Student: How does a nanobody grip a surface where greasy side chains lie among polar and charged ones? That is the problem at this mostly helical site on a DUF1652 domain-containing protein from an unclassified Pseudomonas.

Target sequence: MFLSALELRNIIESSFLPKRCQCSLSPDLKMTVKVFAEDGTDTLDLLRTDIDAQHLNSCREIHELIAGLRSDLYHHHGENEHHEVLGKAL

Starting nanobody: QVQLQESGGGLVQAGGSLRLSCAVSGITSPILLSYWYRQAPGKQRELVAIISLYGVAAYADSAKGRFTISRDNTKNTVYLQMDNLKPEDTAVYYCNARTSRGEYWGQGTQVTVSS

The predicted pose of the binder on its target:
């Protein structure tokens, strides 16, 4: 695995702040990501399971995972991420 | 209004070093994730390095051992230190910053490594 479990959790969990996020890794390298509601309960805004952490071997794969998780989070709740191109087309 | 300004590019001989800077202004929330990517003429965009809010970094295989991503949260600036540069590192380098409000890209800075 490219990063330690602690390093991978740090990158993923910090990307969802201020929402609380819990990232866990099973012995068979399956990852679960939970993103909690900001209402003070344990209600989940996002749950993704069976993520194959064995194939997270590059910056590109990590970036694509985080982008996909955020897209799922915002589409599930009817929100769109703000995207702004400073002087260039996307 | 959010602005990203890359700087520090230029012409350097092989084996040399450059330090790129990405100054982020106009944000109201912290940079949660930032990365550098590069694109050479006629080639696919390549993600070079990622850094988290707390300074945890990851690198592409092409950058490992030569490049170091870092950040200064007091200046909202992300850096890419590039050492032992090779002609194949020649590209336009772009930074990205993600906050809770969105994702933003800079305009790029040219890096040219001569043999």
């Amino acid at each position: 695995m490219f990063l330690s479990a602690l390093e991978l959790r740090n990158i993923i969990e910090s990307s969802f702040l201020p929402k609380r996020c819990q990232c866990s890794l099973s012995p068979d390298l399956k990852m679960t990501v939970k993103v909690f509601a900001e209402d003070g309960t344990d209600t989940l805004d996002l749950l993704r399971t069976d993520i194959d952490a064995q194939h997270l071997n590059s910056c590109r794969e990590i970036h694509e995972l985080i982008a996909g998780l955020r897209s799922d989070l915002y589409h599930h709740h009817g929100e769109n991420e703000h995207h702004e191109v400073l002087g260039k087309a996307l | 209004q959010v602005q990203l300004q890359e700087s520090g590019g230029g012409l350097v001989q092989a084996g040399g070093s450059l330090r790129l800077s990405c100054a982020v202004s106009g944000i109201t929330s912290p940079i949660l994730l930032s990365y550098w990517y590069r694109q050479a003429p006629g080639k696919q965009r390549e993600l070079v390095a990622i850094i988290s809010l707390y300074g945890v970094a990851a690198y592409a295989d092409s950058a490992k051992g030569r490049f170091t991503i870092s950040r200064d949260n007091t200046k909202n600036t992300v850096y890419l230190q590039m050492d032992n540069l090779k002609p194949e590192d020649t590209a336009v380098y772009y930074c990205n910053a993600r906050t809770s409000r969105g994702e933003y890209w800079g305009q790029g800075t040219q890096v040219t490594v001569s043999s």

Tutor: It has to cover the nonpolar patches without stranding polar groups. Nothing here is measured in a lab; both the structures and the effect of each edit are computed. Numbering runs sequentially along each chain, with no antibody scheme, and every edit is made to the binder's current lead.

Student: Is L32F+Y35S+Y104W an upgrade on the start?

Tutor: No, a large predicted downgrade, with no reliable pose. In CDR1, Leu32 had rested on target Ser15 and Leu17, and Tyr35 on target His63, while Tyr104 in CDR3 grazed target Glu84. The three edits cannot be separated here.

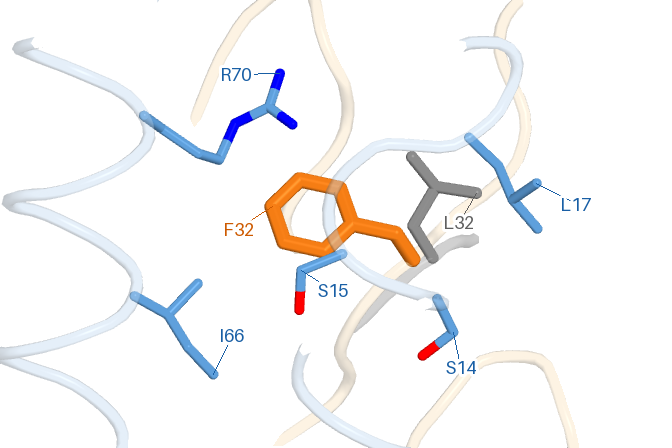
L32F near target Ser15, Leu17 and Ile66, with the old side chain gray, the new one orange and target residues blue. The close-ups each come from a single predicted structure, whose polar contacts are dashed; the text goes by what most predictions agree on, which may be fewer bonds.

Student: What is the net effect of Y35Q?

Tutor: A large loss in predicted binding, and the pose becomes uncertain. Glutamine can form hydrogen bonds, but probably cannot replace an aromatic ring against target His63.

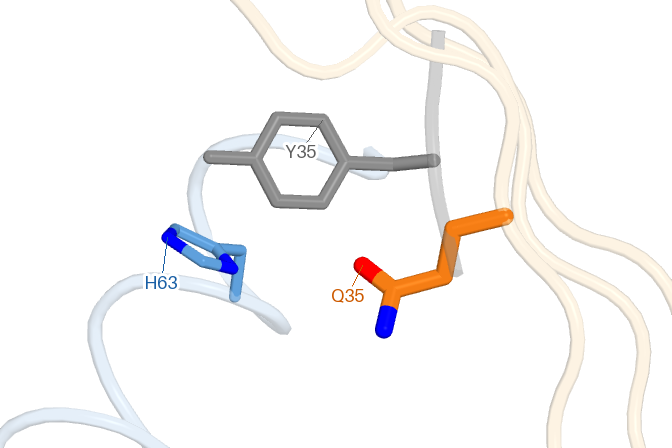
Y35Q beside target His63.

Student: Does R98Y+S100T+Y104K improve affinity?

Tutor: No, predicted affinity drops sharply. In CDR3, Arg98 had lain against target Arg70, positive beside positive, and Ser100 had brushed target Leu17, Pro18 and Arg70. Removing that repulsion is not enough in this combination, which has no dependable pose.

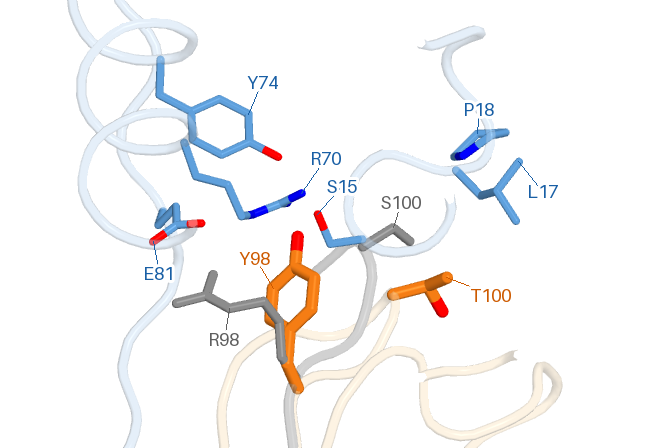
R98Y and S100T laid onto the earlier pose, near target Ser15, Pro18 and Arg70.

Student: Is Y104W alone an upgrade?

Tutor: Yes, a predicted upgrade, and it becomes the current lead. The pose shifts, and the larger ring grazes target Lys88 and Ala89 instead of Glu84. Such faint contacts do not explain the gain.

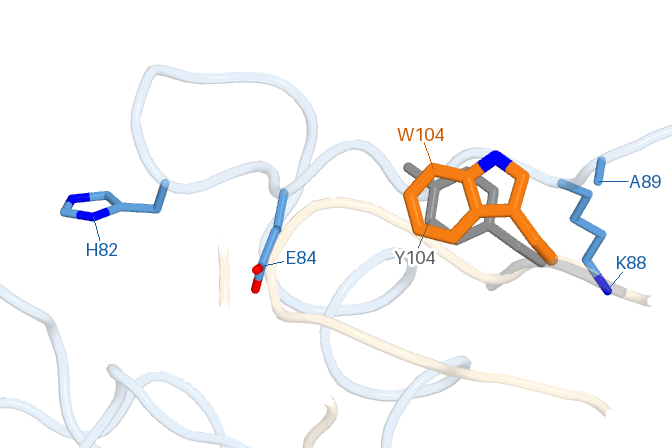
Y104W near target Glu84, Lys88 and Ala89.

Student: What does L32P do to binding?

Tutor: It brings a large predicted loss. Proline keeps target Leu17 but gives up Ser15. The binder shifts, gaining a salt bridge from its Arg101 to target Glu38 but losing packing between CDR2 and target Ser14, Cys59 and Ile62, apparently a poor trade.

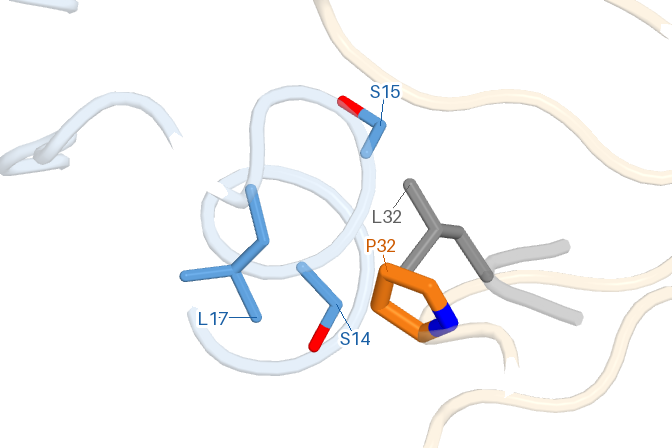
L32P beside target Ser14, Ser15 and Leu17.

Student: Does affinity improve with Y59L+S100V+R101N?

Tutor: No, it is predicted to fall steeply, with no trustworthy pose. Tyr59 in CDR2 had packed on target Met1 and made a backbone hydrogen bond with target Cys59. Binder residues 100 and 101 had little or no contact, but blame cannot be assigned.

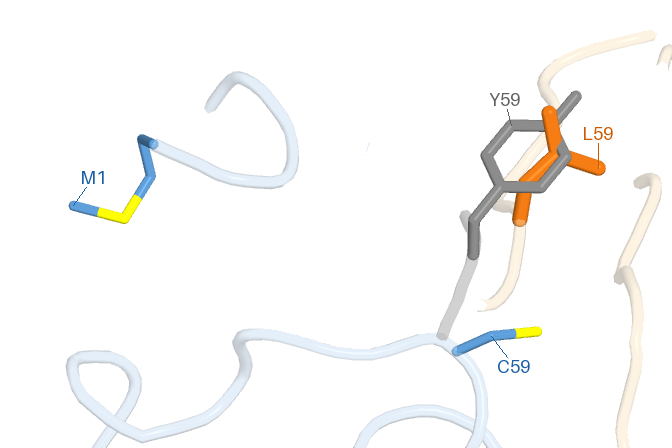
Y59L near target Met1 and Cys59.

Student: Is E103W an upgrade?

Tutor: No, a large predicted downgrade. Glu103 in CDR3 only skimmed target Gly87 and Lys88. The bulky, uncharged replacement yields no credible pose, so the cause is unclear.

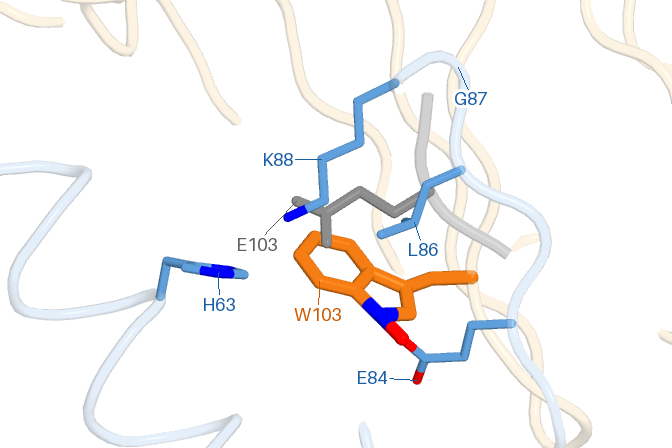
E103W near target His63, Gly87 and Lys88.

Student: What is the net effect of S100V alone?

Tutor: A large predicted loss, again without a settled pose. The serine's light touch on target Leu17 and Pro18 does not account for that. Perhaps branched valine disturbs this lead's CDR3 conformation.

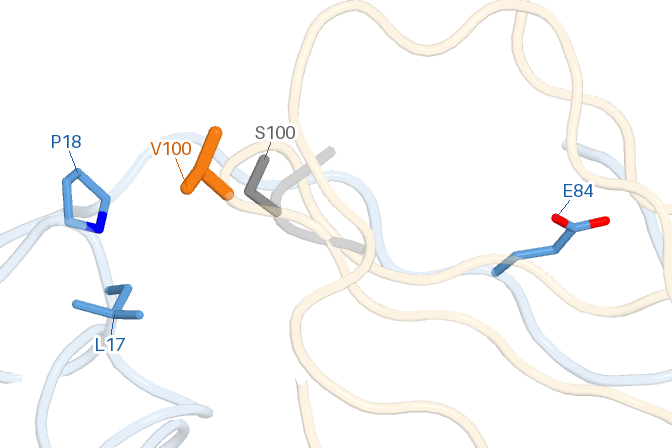
S100V near target Leu17 and Pro18.

Student: Does R98L+E103W improve affinity?

Tutor: Yes, predicted affinity improves, and both edits are kept. Leu98 packs on target Ser15 and Arg70 without the charge repulsion. In a shifted pose, Trp103 covers target His63, Ile66, Ala67 and His83, and its backbone pairs with target His82 and Glu84. Binder Tyr35 also gains a hydrogen bond to His63. Since E103W alone loses, Leu98 seems to let the tryptophan settle, though R98L is untested alone.

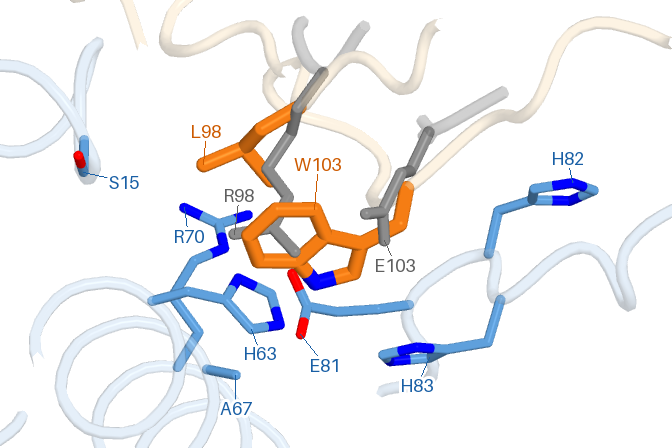
R98L and E103W among target Ser15, His63, Ala67, Arg70 and His83.

Student: Is I50Y+W103S an upgrade?

Tutor: No, a large predicted downgrade with no reliable pose. Serine cannot cover the surface Trp103 did, and tyrosine may crowd the spot where Ile50 in CDR2 meets target Cys59. Either could be responsible.

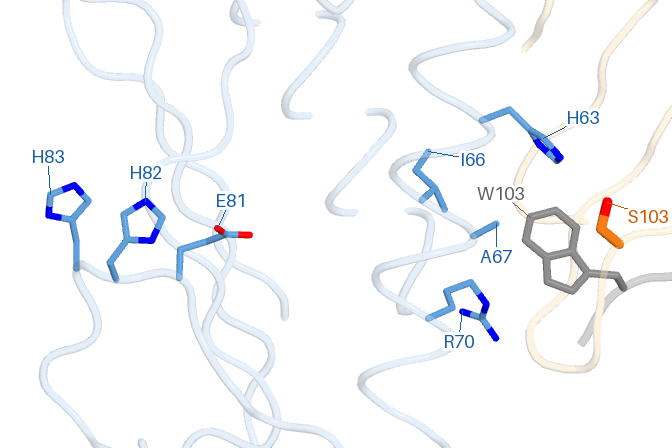
W103S near target His63, Ile66, Ala67 and His83.

Student: Where does Y35V+L98Q+T99V leave binding?

Tutor: At a large predicted loss. Val35 still touches target His63 but cannot hydrogen-bond to it. Gln98 keeps the leucine's partners and bonds to the backbone of target Ser15, while Val99 loses a faint contact with target Arg70. Binder Trp105 also loses its hydrogen bonds to target Glu84, so the new bonding evidently does not compensate.

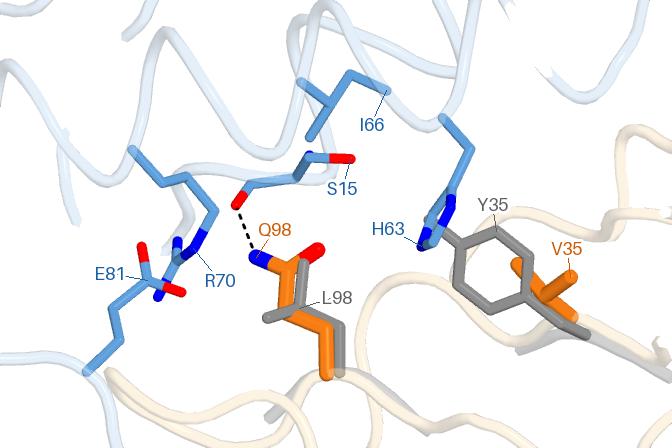
Y35V and L98Q near target Ser15, His63 and Arg70.

Student: Does L32P+L53I+S100V improve affinity?

Tutor: Yes, modelled affinity rises, and this becomes the current lead. Val100 now packs on target Pro18. Pro32 touches more lightly than leucine did, but its neighbour Leu33 gains target Ile11 and Ser15. Ile53 in CDR2 grazes target Ser14 and Leu17 as before. L32P and S100V each lose alone on an earlier lead, so their effects appear to depend on the surrounding sequence.

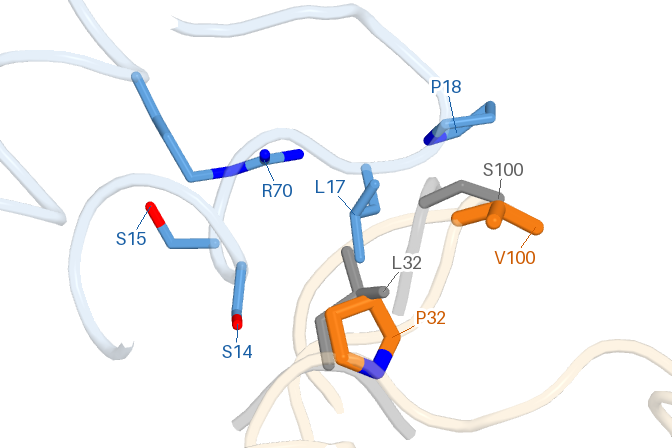
L32P and S100V near target Ser15, Leu17 and Pro18.

Student: Is Y35G+I50L+Y54D an upgrade?

Tutor: No, a large predicted downgrade. Gly35 abandons target His63, although binder Tyr37 steps in, and Leu50 keeps target Cys59. In CDR2, Asp54 trades packing on target Asn10 and Leu17 for a hydrogen bond to Asn10. Given Y35Q, the missing Tyr35 ring is a likely contributor.

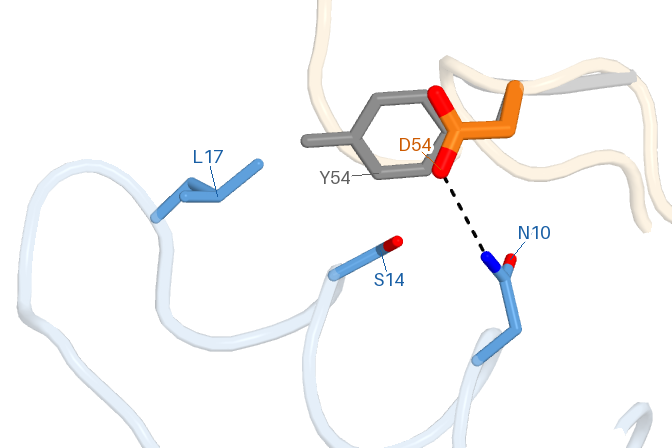
Y54D near target Asn10, Ser14 and Leu17.

Student: What is the net effect of L98I?

Tutor: A net loss in predicted binding. Leucine packs on target Ser15 and Arg70, whereas isoleucine merely grazes Arg70. They are equal in size and similarly greasy, so branching nearer the backbone probably spoils the fit.

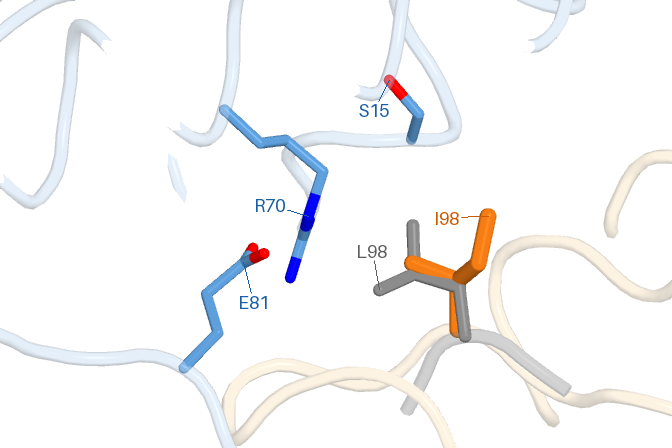
L98I near target Ser15 and Arg70.

Student: Does Y54S+Y59L+R101N improve affinity?

Tutor: Yes, affinity is predicted to improve, and all three are kept. Ser54 swaps ring packing for a hydrogen bond to target Asn10, and Leu59 stays marginal. Asn101 loses the arginine's backbone bond to target His82, but removes a positive charge near target Arg70. Binder Thr99 gains a backbone bond to Arg70. No single edit can take the credit.

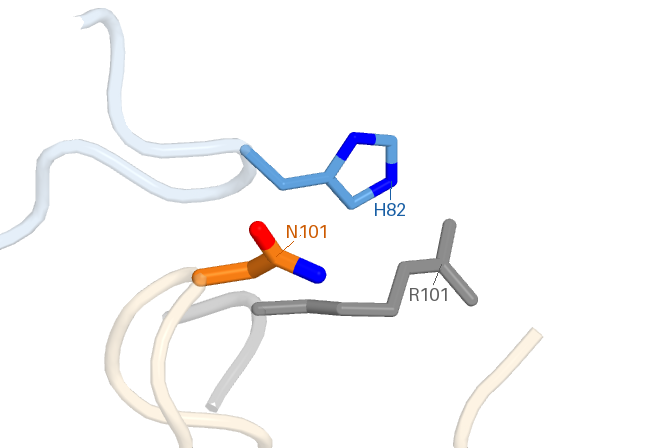
R101N beside target His82.

Student: Is Y35A+A58L+T99N an upgrade?

Tutor: No, a large predicted downgrade. Ala35 lets go of target His63, and binder Tyr37 again substitutes without a rescue. In CDR2, Leu58 keeps target Leu3 and exchanges Phe2 for Ile11 and Ile62, while binder Ile50 loses target Cys59. Asn99 retains the backbone bond to target Arg70. Losing Tyr35 is again a suspect.

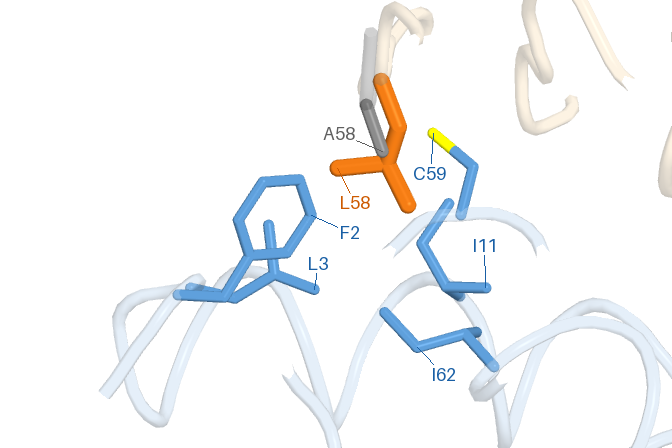
A58L among target Phe2, Leu3, Ile11 and Ile62.

Student: What does S52R+L98S+T99V do to binding?

Tutor: It gives a large predicted loss and no dependable pose. Ser52 in CDR2 had hydrogen-bonded to target Asn10 and packed on Ile11, where arginine may be too long. Ser98 would also offer less surface to target Ser15 and Arg70, and the part played by Val99 is unknown.

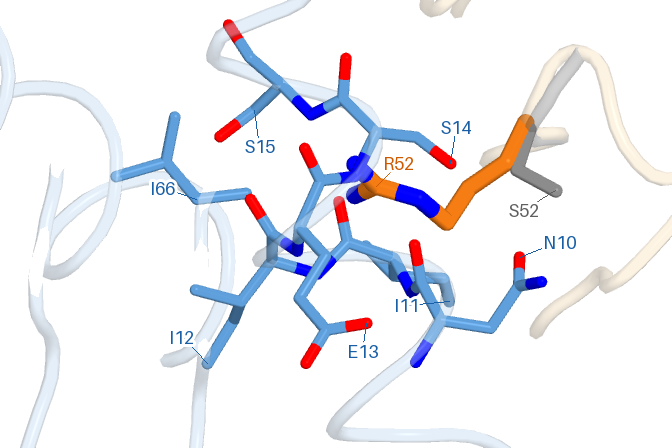
S52R laid onto the earlier pose, near target Asn10 and Ile11.

Student: Does I53N+V56G+N101G improve affinity?

Tutor: No, predicted affinity falls sharply, and the pose is uncertain. In CDR2, Ile53 had covered target Leu17, and Val56 target Glu7, Asn10 and Ile11. Stripping away that nonpolar surface plausibly hurts, and two glycines may loosen the loops.

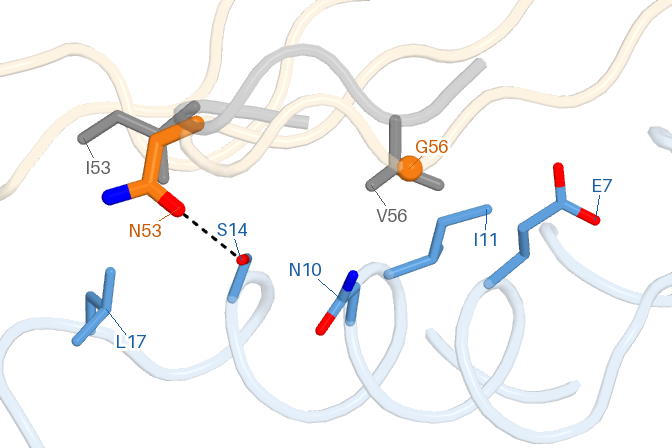
I53N and V56G near target Glu7, Asn10, Ile11 and Leu17.

Student: Is L33R+S52R+A58Q an upgrade?

Tutor: No, a large predicted downgrade without a credible pose. Leu33 and Ser52 had both packed on target Ile11, and Ala58 on target Phe2 and Leu3. Long charged or polar side chains probably suit these greasy partners poorly, though none is tested alone.

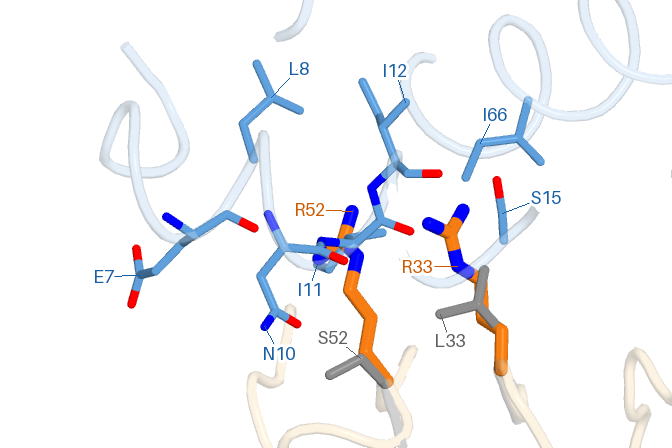
L33R and S52R laid onto the earlier pose, near target Asn10, Ile11 and Ser15.

Student: Which design is best overall?

Tutor: The one carrying L32P+L53I+Y54S+Y59L+R98L+S100V+R101N+E103W+Y104W. It is predicted to bind far better than the start, with a confidently modelled interface.

Its sequence: QVQLQESGGGLVQAGGSLRLSCAVSGITSPIPLSYWYRQAPGKQRELVAIISISGVAALADSAKGRFTISRDNTKNTVYLQMDNLKPEDTAVYYCNALTVNGWWWGQGTQVTVSS

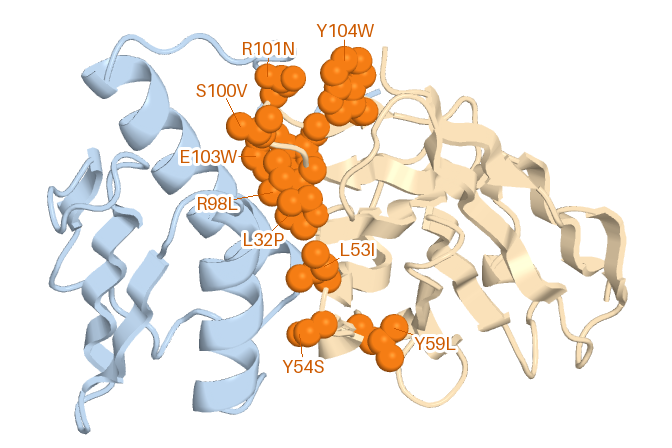
The final complex, with the target pale blue, the binder pale orange and side chains that differ from the start as orange spheres.

Student: So what does this target want from a binder?

Tutor: The predictions favor Tyr35 packing and hydrogen-bonding against target His63; every variant that replaces it loses heavily. They favor leucine at binder position 98 against target Ser15 and Arg70, together with Trp103 over target His63, Ala67 and Arg70. Trp104 helps despite little contact.

Around these, the favored design sets nonpolar side chains on nonpolar partners: binder Leu33 and Val56 on target Ile11, Pro32 and Ile53 on Leu17, Val100 on Pro18, Leu47 and Ile50 on Cys59, and Ala58 on Phe2 and Leu3. The binder's small Ser52 and Ser54 hydrogen-bond to target Asn10, and its CDR3 backbone bonds to target Arg70.

The predictions argue against isoleucine at binder position 98 and, less directly, against positive charge beside target Arg70 or arginine crowding target Ile11. They also warn against judging an edit out of context, since L32P, S100V and E103W each lose alone yet belong to the best design.